# Fitting an antibody to a Bacillus DUF3888 domain

The surface covered by this antibody is a stretch of β-strands rich in aliphatic and aromatic side chains, bordered by loops that carry a phenylalanine and several charged and polar residues. It belongs to a DUF3888 domain-containing protein from Bacillus, and the binder is an Fv made of heavy and light variable domains. All structures and binding outcomes here are model predictions, and experiments might show something different.

Target sequence: MSTHGKEQLFTSERIEKIKRNIQEDYYDVTLRVLGYEGPINPPYTQIRITFRIPAGDFKNKNKVISYEAKNITSEEFKKLSEFTN

Starting design: VH: QVQLVQSGAEVKETGESLNISCKVSGNSGSLGYFSWVRQMPGNGLEWMGRILPVISLKNYRPSFQGHVTISADKSTSTAYLQWRSLKASDTAMYYCARGEIFFVGNGVYIGDLHIWGQGTMVTVSS VL: EIVMTQSPLTLPVTPGAPASISCRSSQSLLDDDGDNNLDWYLQKPGQSPQLLIYLASNRASGVPDRFSGSGSGTDFTLKISRVEAEDVGVYYCMQTLNPYDFGQGTRLEIK

In silico complex, binder last:
Amino acid sequence: MSTHGKEQLFTSERIEKIKRNIQEDYYDVTLRVLGYEGPINPPYTQIRITFRIPAGDFKNKNKVISYEAKNITSEEFKKLSEFTN
Amino acid sequence: QVQLVQSGAEVKETGESLNISCKVSGNSGSLGYFSWVRQMPGNGLEWMGRILPVISLKNYRPSFQGHVTISADKSTSTAYLQWRSLKASDTAMYYCARGEIFFVGNGVYIGDLHIWGQGTMVTVSS
Amino acid sequence: EIVMTQSPLTLPVTPGAPASISCRSSQSLLDDDGDNNLDWYLQKPGQSPQLLIYLASNRASGVPDRFSGSGSGTDFTLKISRVEAEDVGVYYCMQTLNPYDFGQGTRLEIK
């Protein structure tokens, strides 16, 4: 990112779901991260991303199949950030 | 600051086994591949294979399939490159490298080979 | 396997002059998303490689704007608008469409 001139930072990654599709040979992996700026400054966001990862030989890169983001309060950010990988 | 720290230089003889490691330090994402890249003396870079530890998904360059084993330990955030029987042609510098997640506009991209370890020199004498 | 061919293999440059490095792939690196799956790396003497450009034209964080990438499909170029002494090293292109294949490298030297 660089179009806004602000430093977008992320923390508190958590794997929420892993789903295997055996027939089409891929994994869907859902991550949850928390976004912030500068030295842990607002706005704070909760971001949930699902990646589709090919499991066999492949010509395509990993794909983002869903992306959801919402603003959260500093209280929510603090609570959610208590989890670390 | 995410850093990759590799195990130290190795001096070996043909036929010996070897296991070298690459440890992530700092706050890194779990959805990054660890790749191993070989650089033979005086030569360019050659990707050997990778592992995605979260699901233990491996990909090898065909020429390395069966000659090396790539593995990882999620609990220690460490990737490994292993030989059962070294050859003199395995003399090279070995790098580990890892991607990270980039957020670009409204999109998300998983970068390739963004962060590199310091390298592990392996010397194999016959 | 995608064959990546760089030219020139050695590039002597006068300090302050521009430099241009070509990379060609044996098949198109353009994917269904419209991205060109080509990265550029610099390996300075005695150092690990470092990412310069991703997806053909995007500078990695911390890379000076004198570096730029362009191209599409099978033909790609890395340009340095004004070469500095710290730019000495070997430049590699790498396809990222089907995991990875590196070009053979271009050694940039100060003459």

Residues are numbered sequentially along each chain, with no antibody numbering scheme. Binder residues are marked heavy or light.

At the start, the heavy CDRs supplied most of the hydrophobic contact with the strands. Light Pro99 met target Phe58, and aspartates in CDR-L1 formed salt bridges with target Lys61. Each candidate was made from the best design so far and compared with it.

## 1. Heavy L57W

Heavy L57W was a far poorer predicted binder than the starting design. Heavy Leu57, in CDR-H2, had rested against target Ala55. With tryptophan, the model could not place the antibody reliably, so the new contacts are unknown. The large, rigid indole may not have fitted beside this loop.

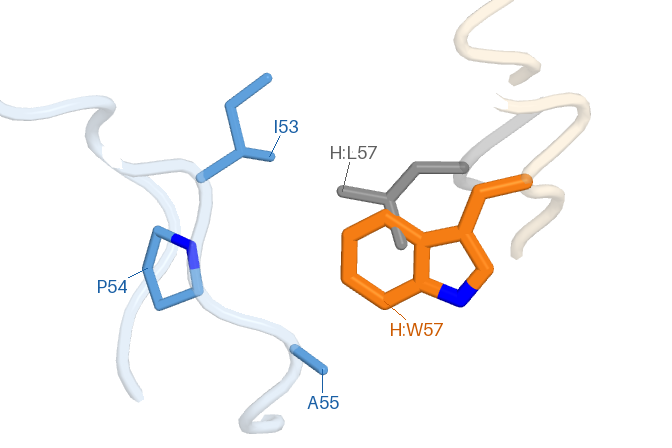
Heavy L57W near target Ile53, Pro54 and Ala55, with the old side chain gray, the new one orange and target residues blue. In every panel, a dashed line is a polar contact in that particular model; some don't hold up in repeat predictions, and the text doesn't count them.

## 2. Heavy L57N

Predicted affinity was lower with heavy L57N. Asparagine traded the nonpolar contact with target Ala55 for a hydrogen bond to its backbone, and heavy Arg50 lost touch with target Phe58. A hydrogen bond that competes with water can be a poor exchange for hydrophobic packing. Taken with tryptophan, this suggested a preference for a medium-sized nonpolar residue, and leucine stayed.

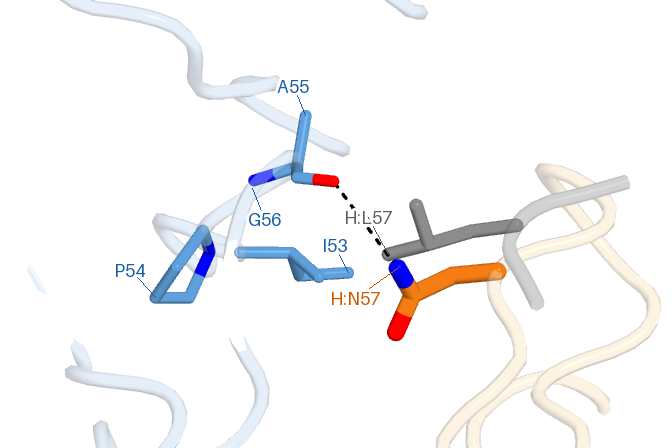
Heavy L57N beside target Ile53, Pro54, Ala55 and Gly56.

## 3. Light L97Y

Light L97Y scored level with the starting design and was not kept. Light Leu97, in CDR-L3, had no consistent contact, and tyrosine only grazed target Lys59 and Asn60. Target Phe58 gained light Asn98 as a partner but lost heavy Arg50. The ring apparently found little to bury itself against.

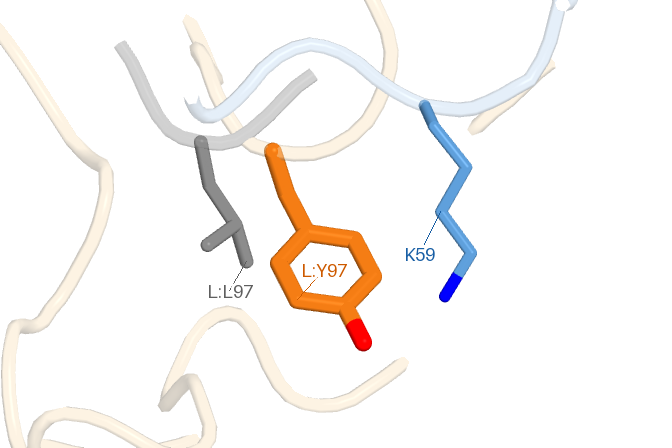
Light L97Y near target Lys59.

## 4. Light P99I

Light P99I left predicted affinity essentially unchanged. Isoleucine preserved proline's contact with target Phe58 and added main-chain hydrogen bonds to Phe58 and Asn60. Light Thr96 and Asn98 also engaged this loop, while heavy Arg50 let go. Replacing proline frees a backbone NH but loosens the chain, and those effects may have cancelled. Proline was retained.

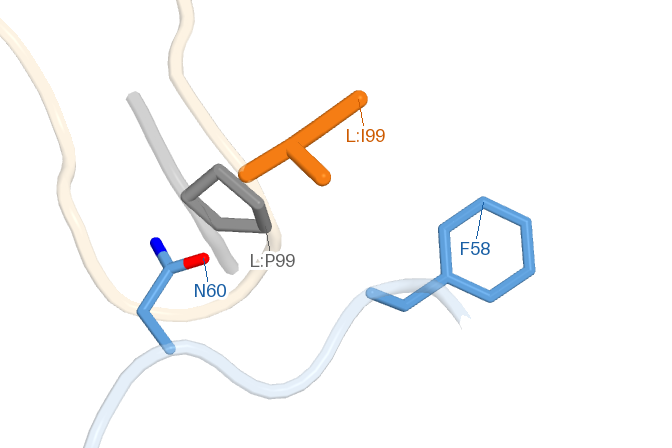
Light P99I with target Phe58 and Asn60.

## 5. Heavy I55L

Heavy I55L outperformed the starting design in silico and became the best design so far. Heavy Ile55, in CDR-H2, had lain against target Ile18, Tyr27 and Ile53. Leucine held these and also reached Val29, although heavy Arg50 lost its contact with target Phe58. Leucine branches farther from the backbone, which may have suited the hydrophobic patch better in this setting.

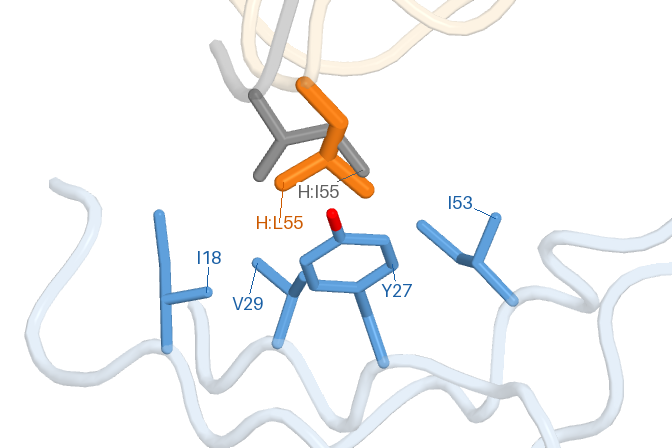
Heavy I55L among target Ile18, Tyr27, Val29 and Ile53.

## 6. Heavy V54T/L55S

Heavy V54T/L55S scored far below the best design so far and was dropped. Heavy Val54 had covered target Ile15, next to the patch occupied by heavy Leu55, and the new pair yielded no trustworthy binding pose. Hydroxyl groups are poor partners for a greasy surface, and serine also fills much less space. That probably explains the loss, though neither replacement was tested alone.

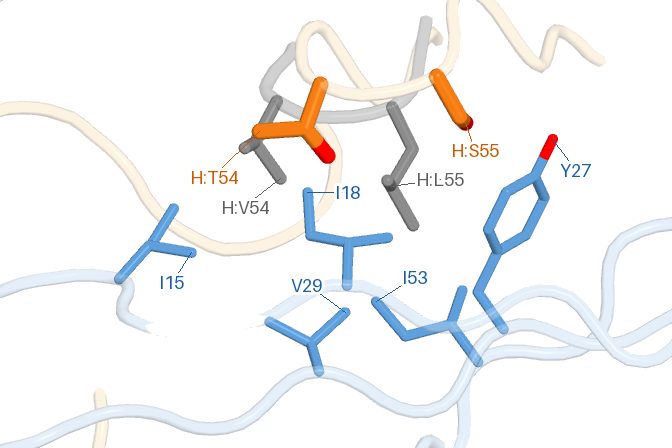
Heavy V54T/L55S near target Ile15, Ile18, Tyr27, Val29 and Ile53.

## 7. Heavy V104L

Heavy V104L made no appreciable difference in silico, so valine stayed. Heavy Val104, in CDR-H3, had brushed target Gly5 and Lys6, whereas leucine found no lasting partner. Elsewhere, heavy Trp47, Arg50 and Asn59 met target Phe58, and heavy Ile101 left target Phe51. Position 104 seemed peripheral.

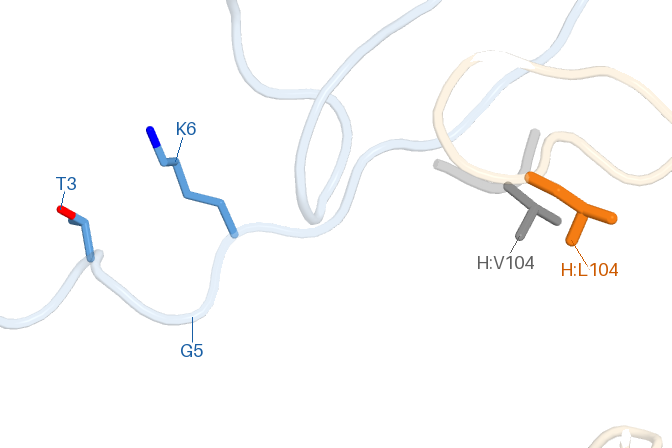
Heavy V104L near target Thr3, Gly5 and Lys6.

## 8. Light S57T

Predicted affinity held steady with light S57T, which was not adopted. Neither serine nor threonine at this CDR-L2 position made regular contact with the target, so the extra methyl group had little to act on. A contact between heavy Asn59 and target Phe58 appeared without evident benefit.

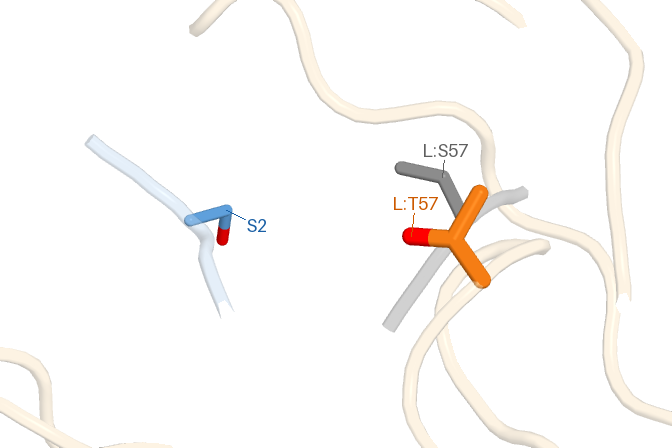
Light S57T near target Ser2.

## 9. Heavy V104F

Heavy V104F was a comparable predicted binder to the best design so far and was set aside. Phenylalanine lay against target Lys6 more firmly than valine had. Heavy Phe103 reached target Val33, and heavy Trp47 and Asn59 met target Phe58, but heavy Ile101 again left target Phe51. Extra bulk beside the target's N-terminal segment seemed to earn little.

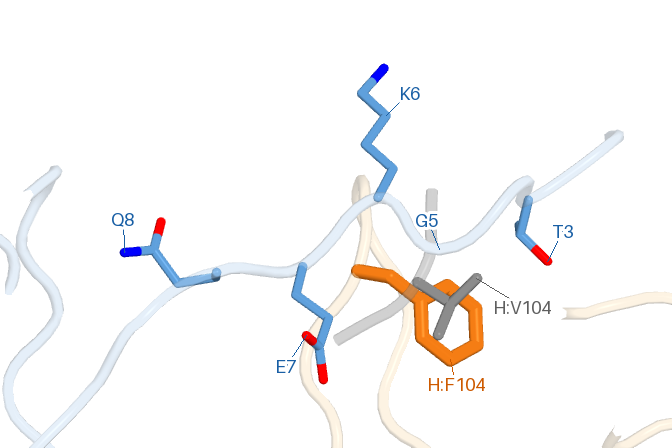
Heavy V104F beside target Thr3, Gly5, Lys6, Glu7 and Gln8.

## 10. Heavy I101L

Heavy I101L scored about the same as the best design so far, and isoleucine remained. In CDR-H3, heavy Ile101 had touched target Phe10 and Phe51. Leucine kept only Phe51, while heavy Ser30 gained target Ile15. Either aliphatic shape appeared adequate against these aromatic rings.

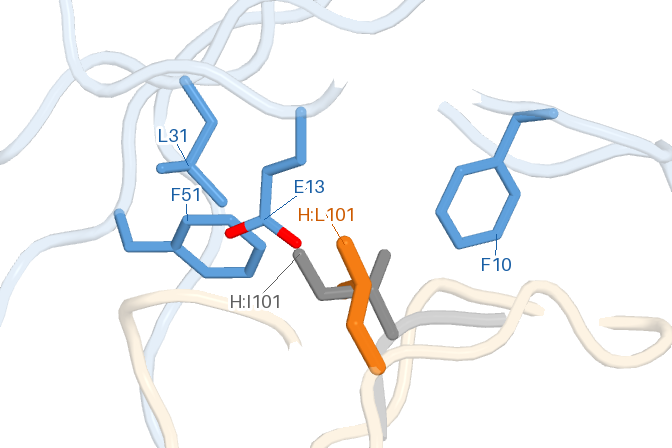
Heavy I101L with target Phe10, Glu13, Leu31 and Phe51.

## 11. Heavy F103W

With heavy F103W, predicted affinity neither rose nor fell appreciably. Heavy Phe103, in CDR-H3, had nestled among target Gln8, Phe10, Ile49 and Tyr67. Tryptophan retained just Phe10, and heavy Trp47 picked up target Phe58. The contacts do not explain why that narrower footprint cost so little. Phenylalanine was kept.

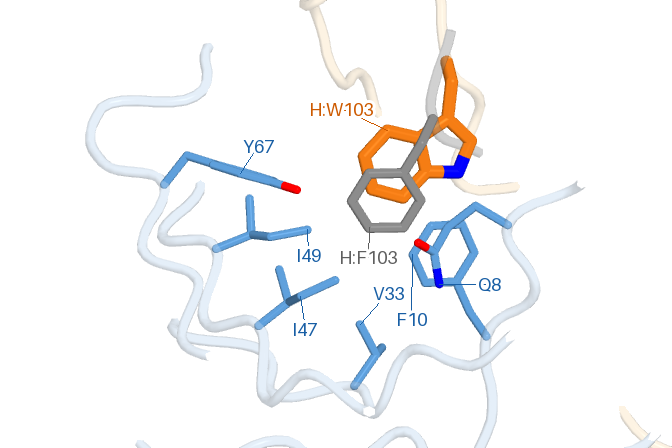
Heavy F103W among target Gln8, Phe10, Val33, Ile47, Ile49 and Tyr67.

## 12. Light L97I

Light L97I performed on a par with the best design so far in silico and went no further. Leucine had skimmed target Asn60 in this background, and isoleucine skimmed both Phe58 and Asn60. Heavy Trp47, Arg50 and Asn59 again gathered around target Phe58. Like tyrosine, isoleucine probably sat too near the rim to matter.

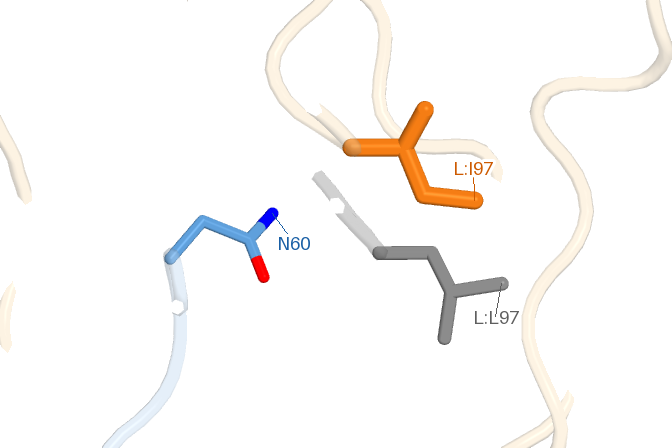
Light L97I near target Asn60.

## 13. Heavy S30K/I110L

Predicted affinity was higher with heavy S30K/I110L, and both replacements joined the best design so far. In CDR-H1, lysine gave up serine's side-chain hydrogen bond to target Glu13, kept the backbone one and leaned against target Ile15. In CDR-H3, leucine kept isoleucine's contact with target Phe51 but not with Asn62. Heavy Tyr33 gained a hydrogen bond to target Asn62, while heavy Phe103 lost target Ile49.

Lysine's long hydrocarbon stem can cover a nonpolar neighbour, and its charge may suit the nearby glutamate, though no salt bridge appeared. Because the replacements came together, neither can be credited alone.

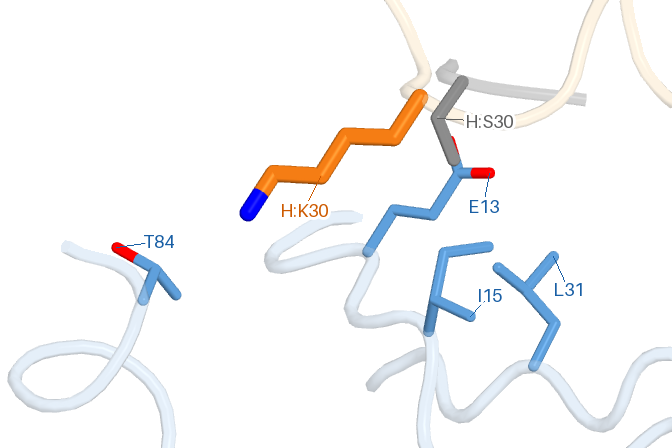
Heavy S30K with target Glu13, Ile15, Leu31 and Thr84.

## 14. Heavy L31V

Heavy L31V matched the best design so far in predicted affinity and was not carried forward. The backbone hydrogen bond from this CDR-H1 position to target Glu13 survived, but the pose shifted, and the side chain moved from target Val29 and Phe51 to target Ile15 and Leu31. Heavy Lys30, Ile101 and Phe103 added contacts too. The broad hydrophobic face apparently offered the shorter residue an equivalent seat.

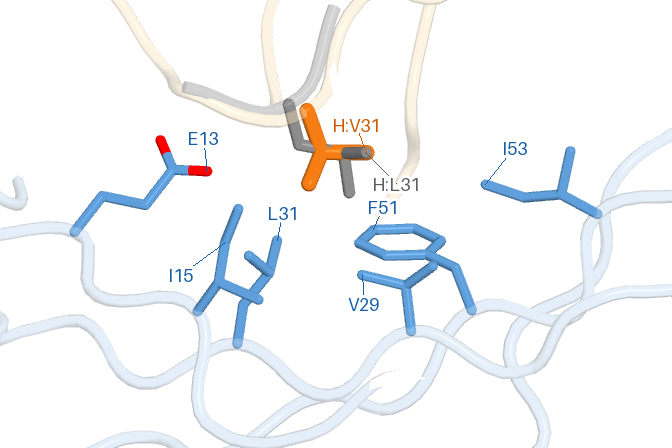
Heavy L31V among target Glu13, Ile15, Val29, Leu31, Phe51 and Ile53.

## 15. Heavy L31Y/F102Q

Heavy L31Y/F102Q underperformed the best design so far in silico and was discarded. Tyrosine kept leucine's contacts and added target Ile15 and Leu31. At heavy position 102, in CDR-H3, neither residue engaged the target consistently. Heavy Tyr33 lost its hydrogen bond to target Asn62, while heavy Phe103, light Asp33 and light Thr96 gained contacts.

These changes do not readily explain the decline. Tyrosine may have crowded the patch, or heavy Phe102 may have been supporting its own loop.

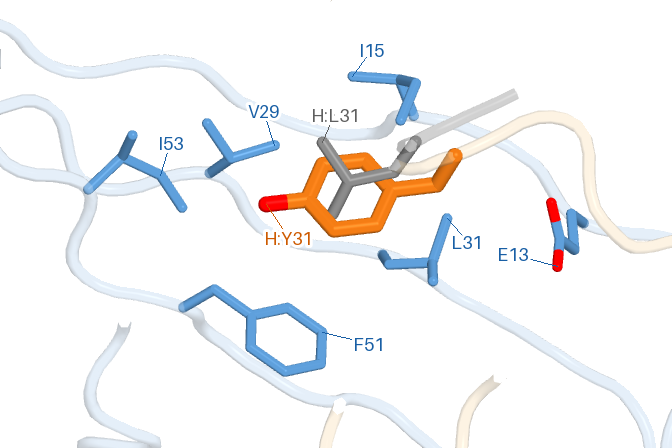
Heavy L31Y among target Glu13, Ile15, Val29, Leu31, Phe51 and Ile53.

## 16. Heavy L55I

Heavy L55I, a return to the original residue, scored alongside the best design so far. Isoleucine held target Ile18 and Tyr27 but lost Val29 and Ile53, while heavy Lys30 settled against target Glu13. Leucine stayed, but its earlier advantage seemed to depend on context, since it was not reproduced with heavy S30K/I110L present.

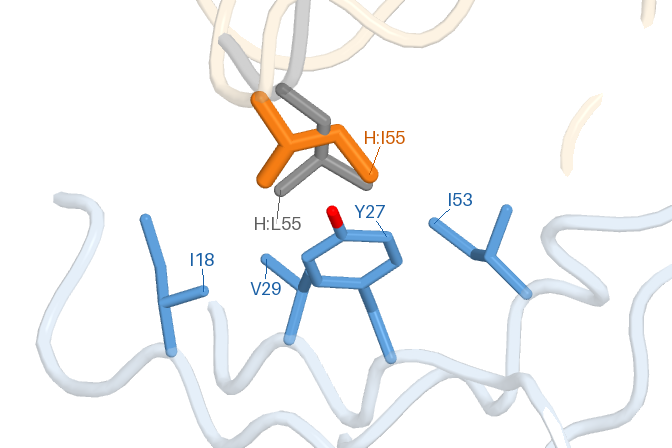
Heavy L55I with target Ile18, Tyr27, Val29 and Ile53.

## 17. Heavy E100G

Heavy E100G was a better predicted binder and became the best design so far. Neither glutamate nor glycine at this CDR-H3 position had a stable target contact, so the effect was probably indirect. Heavy Ile101 gained target Leu31, heavy Phe103 gained target Gln8, and heavy Lys30 lay against target Glu13, while the hydrogen bond from heavy Tyr33 to target Asn62 disappeared. Glycine may have let the loop settle more closely, or removing a charge near a hydrophobic interface may have helped.

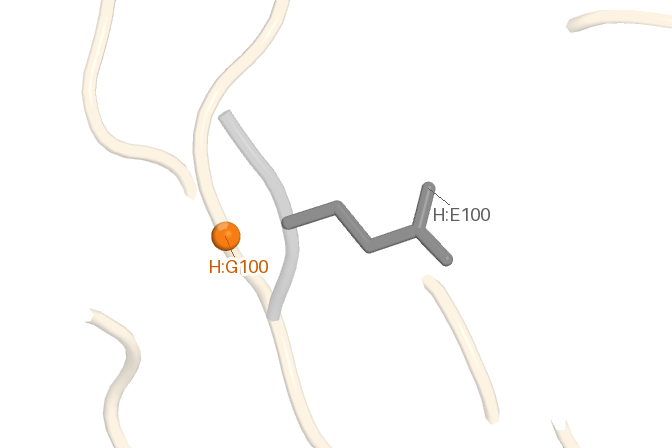
Heavy E100G, with no target residue close enough to be drawn.

## 18. Heavy V108F/light N98D

Predicted affinity was far lower with heavy V108F/light N98D, and neither was kept. Heavy Val108, in CDR-H3, had fitted against target Ile49, Val64 and Tyr67. Phenylalanine lost Val64 and reached Phe10 and Ile47, while the pose shifted and heavy Phe103 lost target Ile47. In CDR-L3, asparagine had rested on target Phe58, but aspartate only flanked Phe58 and Asn60 loosely.

The added ring may have competed with heavy Phe103 for space, and a carboxylate is an unattractive partner for an aromatic face. Either replacement, or both, could be responsible.

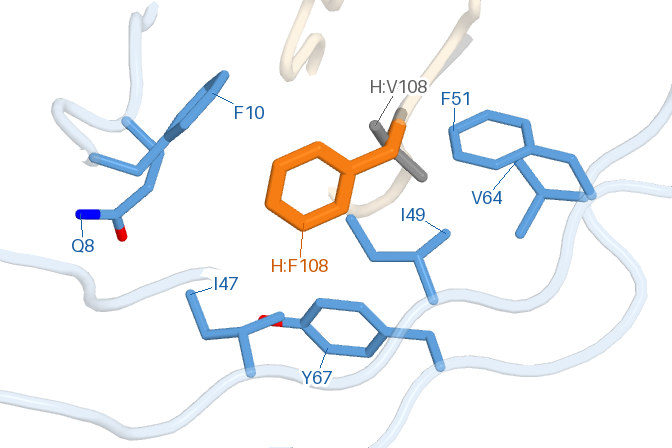
Heavy V108F among target Gln8, Phe10, Ile47, Ile49, Phe51, Val64 and Tyr67.

## The final design

The best design overall was candidate 17, carrying heavy S30K/I55L/E100G/I110L and an unchanged light chain. It was a far better predicted binder than the start, with moderate confidence in the modelled interface.

Final design: VH: QVQLVQSGAEVKETGESLNISCKVSGNSGKLGYFSWVRQMPGNGLEWMGRILPVLSLKNYRPSFQGHVTISADKSTSTAYLQWRSLKASDTAMYYCARGGIFFVGNGVYLGDLHIWGQGTMVTVSS VL: EIVMTQSPLTLPVTPGAPASISCRSSQSLLDDDGDNNLDWYLQKPGQSPQLLIYLASNRASGVPDRFSGSGSGTDFTLKISRVEAEDVGVYYCMQTLNPYDFGQGTRLEIK

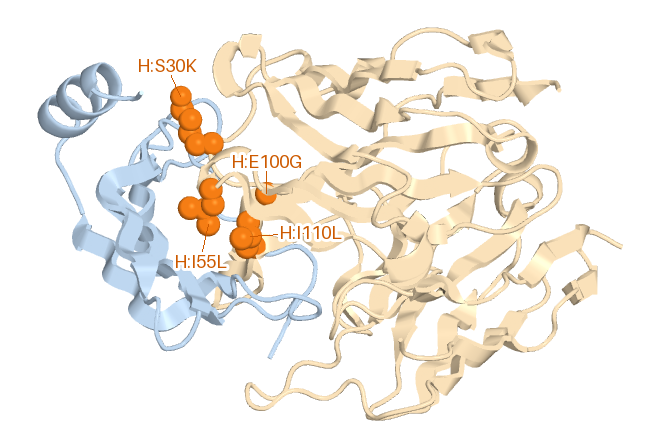
The whole final complex, with the target pale blue, the binder pale orange and side chains that differ from the start shown as orange spheres.

## What this target wants from a binder

The predictions favored medium-sized aliphatic side chains across the strands: heavy Val54 on target Ile15, heavy Leu55 or Ile55 on Ile18 and Tyr27, and heavy Leu31 on Val29 and Phe51, with heavy Leu57 beside target Ala55. CDR-H3 extended this cover, with heavy Ile101 and Leu110 on target Phe51, an aromatic ring at heavy 103 on Phe10, and compact heavy Val108 against Ile49, Val64 and Tyr67. Glycine was favored over glutamate at heavy 100, and heavy Lys30 was favored together with Leu110.

Along the edge, the final model had hydrogen bonds from the CDR-H1 backbone to target Glu13, and CDR-L3 against target Phe58 and Asn60. CDR-L1 aspartates paired with target Lys61 and Lys63, though they were never varied.

The predictions argued against tryptophan or asparagine at heavy 57 and against making heavy 54 and 55 polar together. They also disfavored the pairs that put larger rings at heavy 31 or 108, with the blame unresolved. Replacements at heavy 104 and light 57, 97 and 99 offered no predicted gain, even when they added contacts.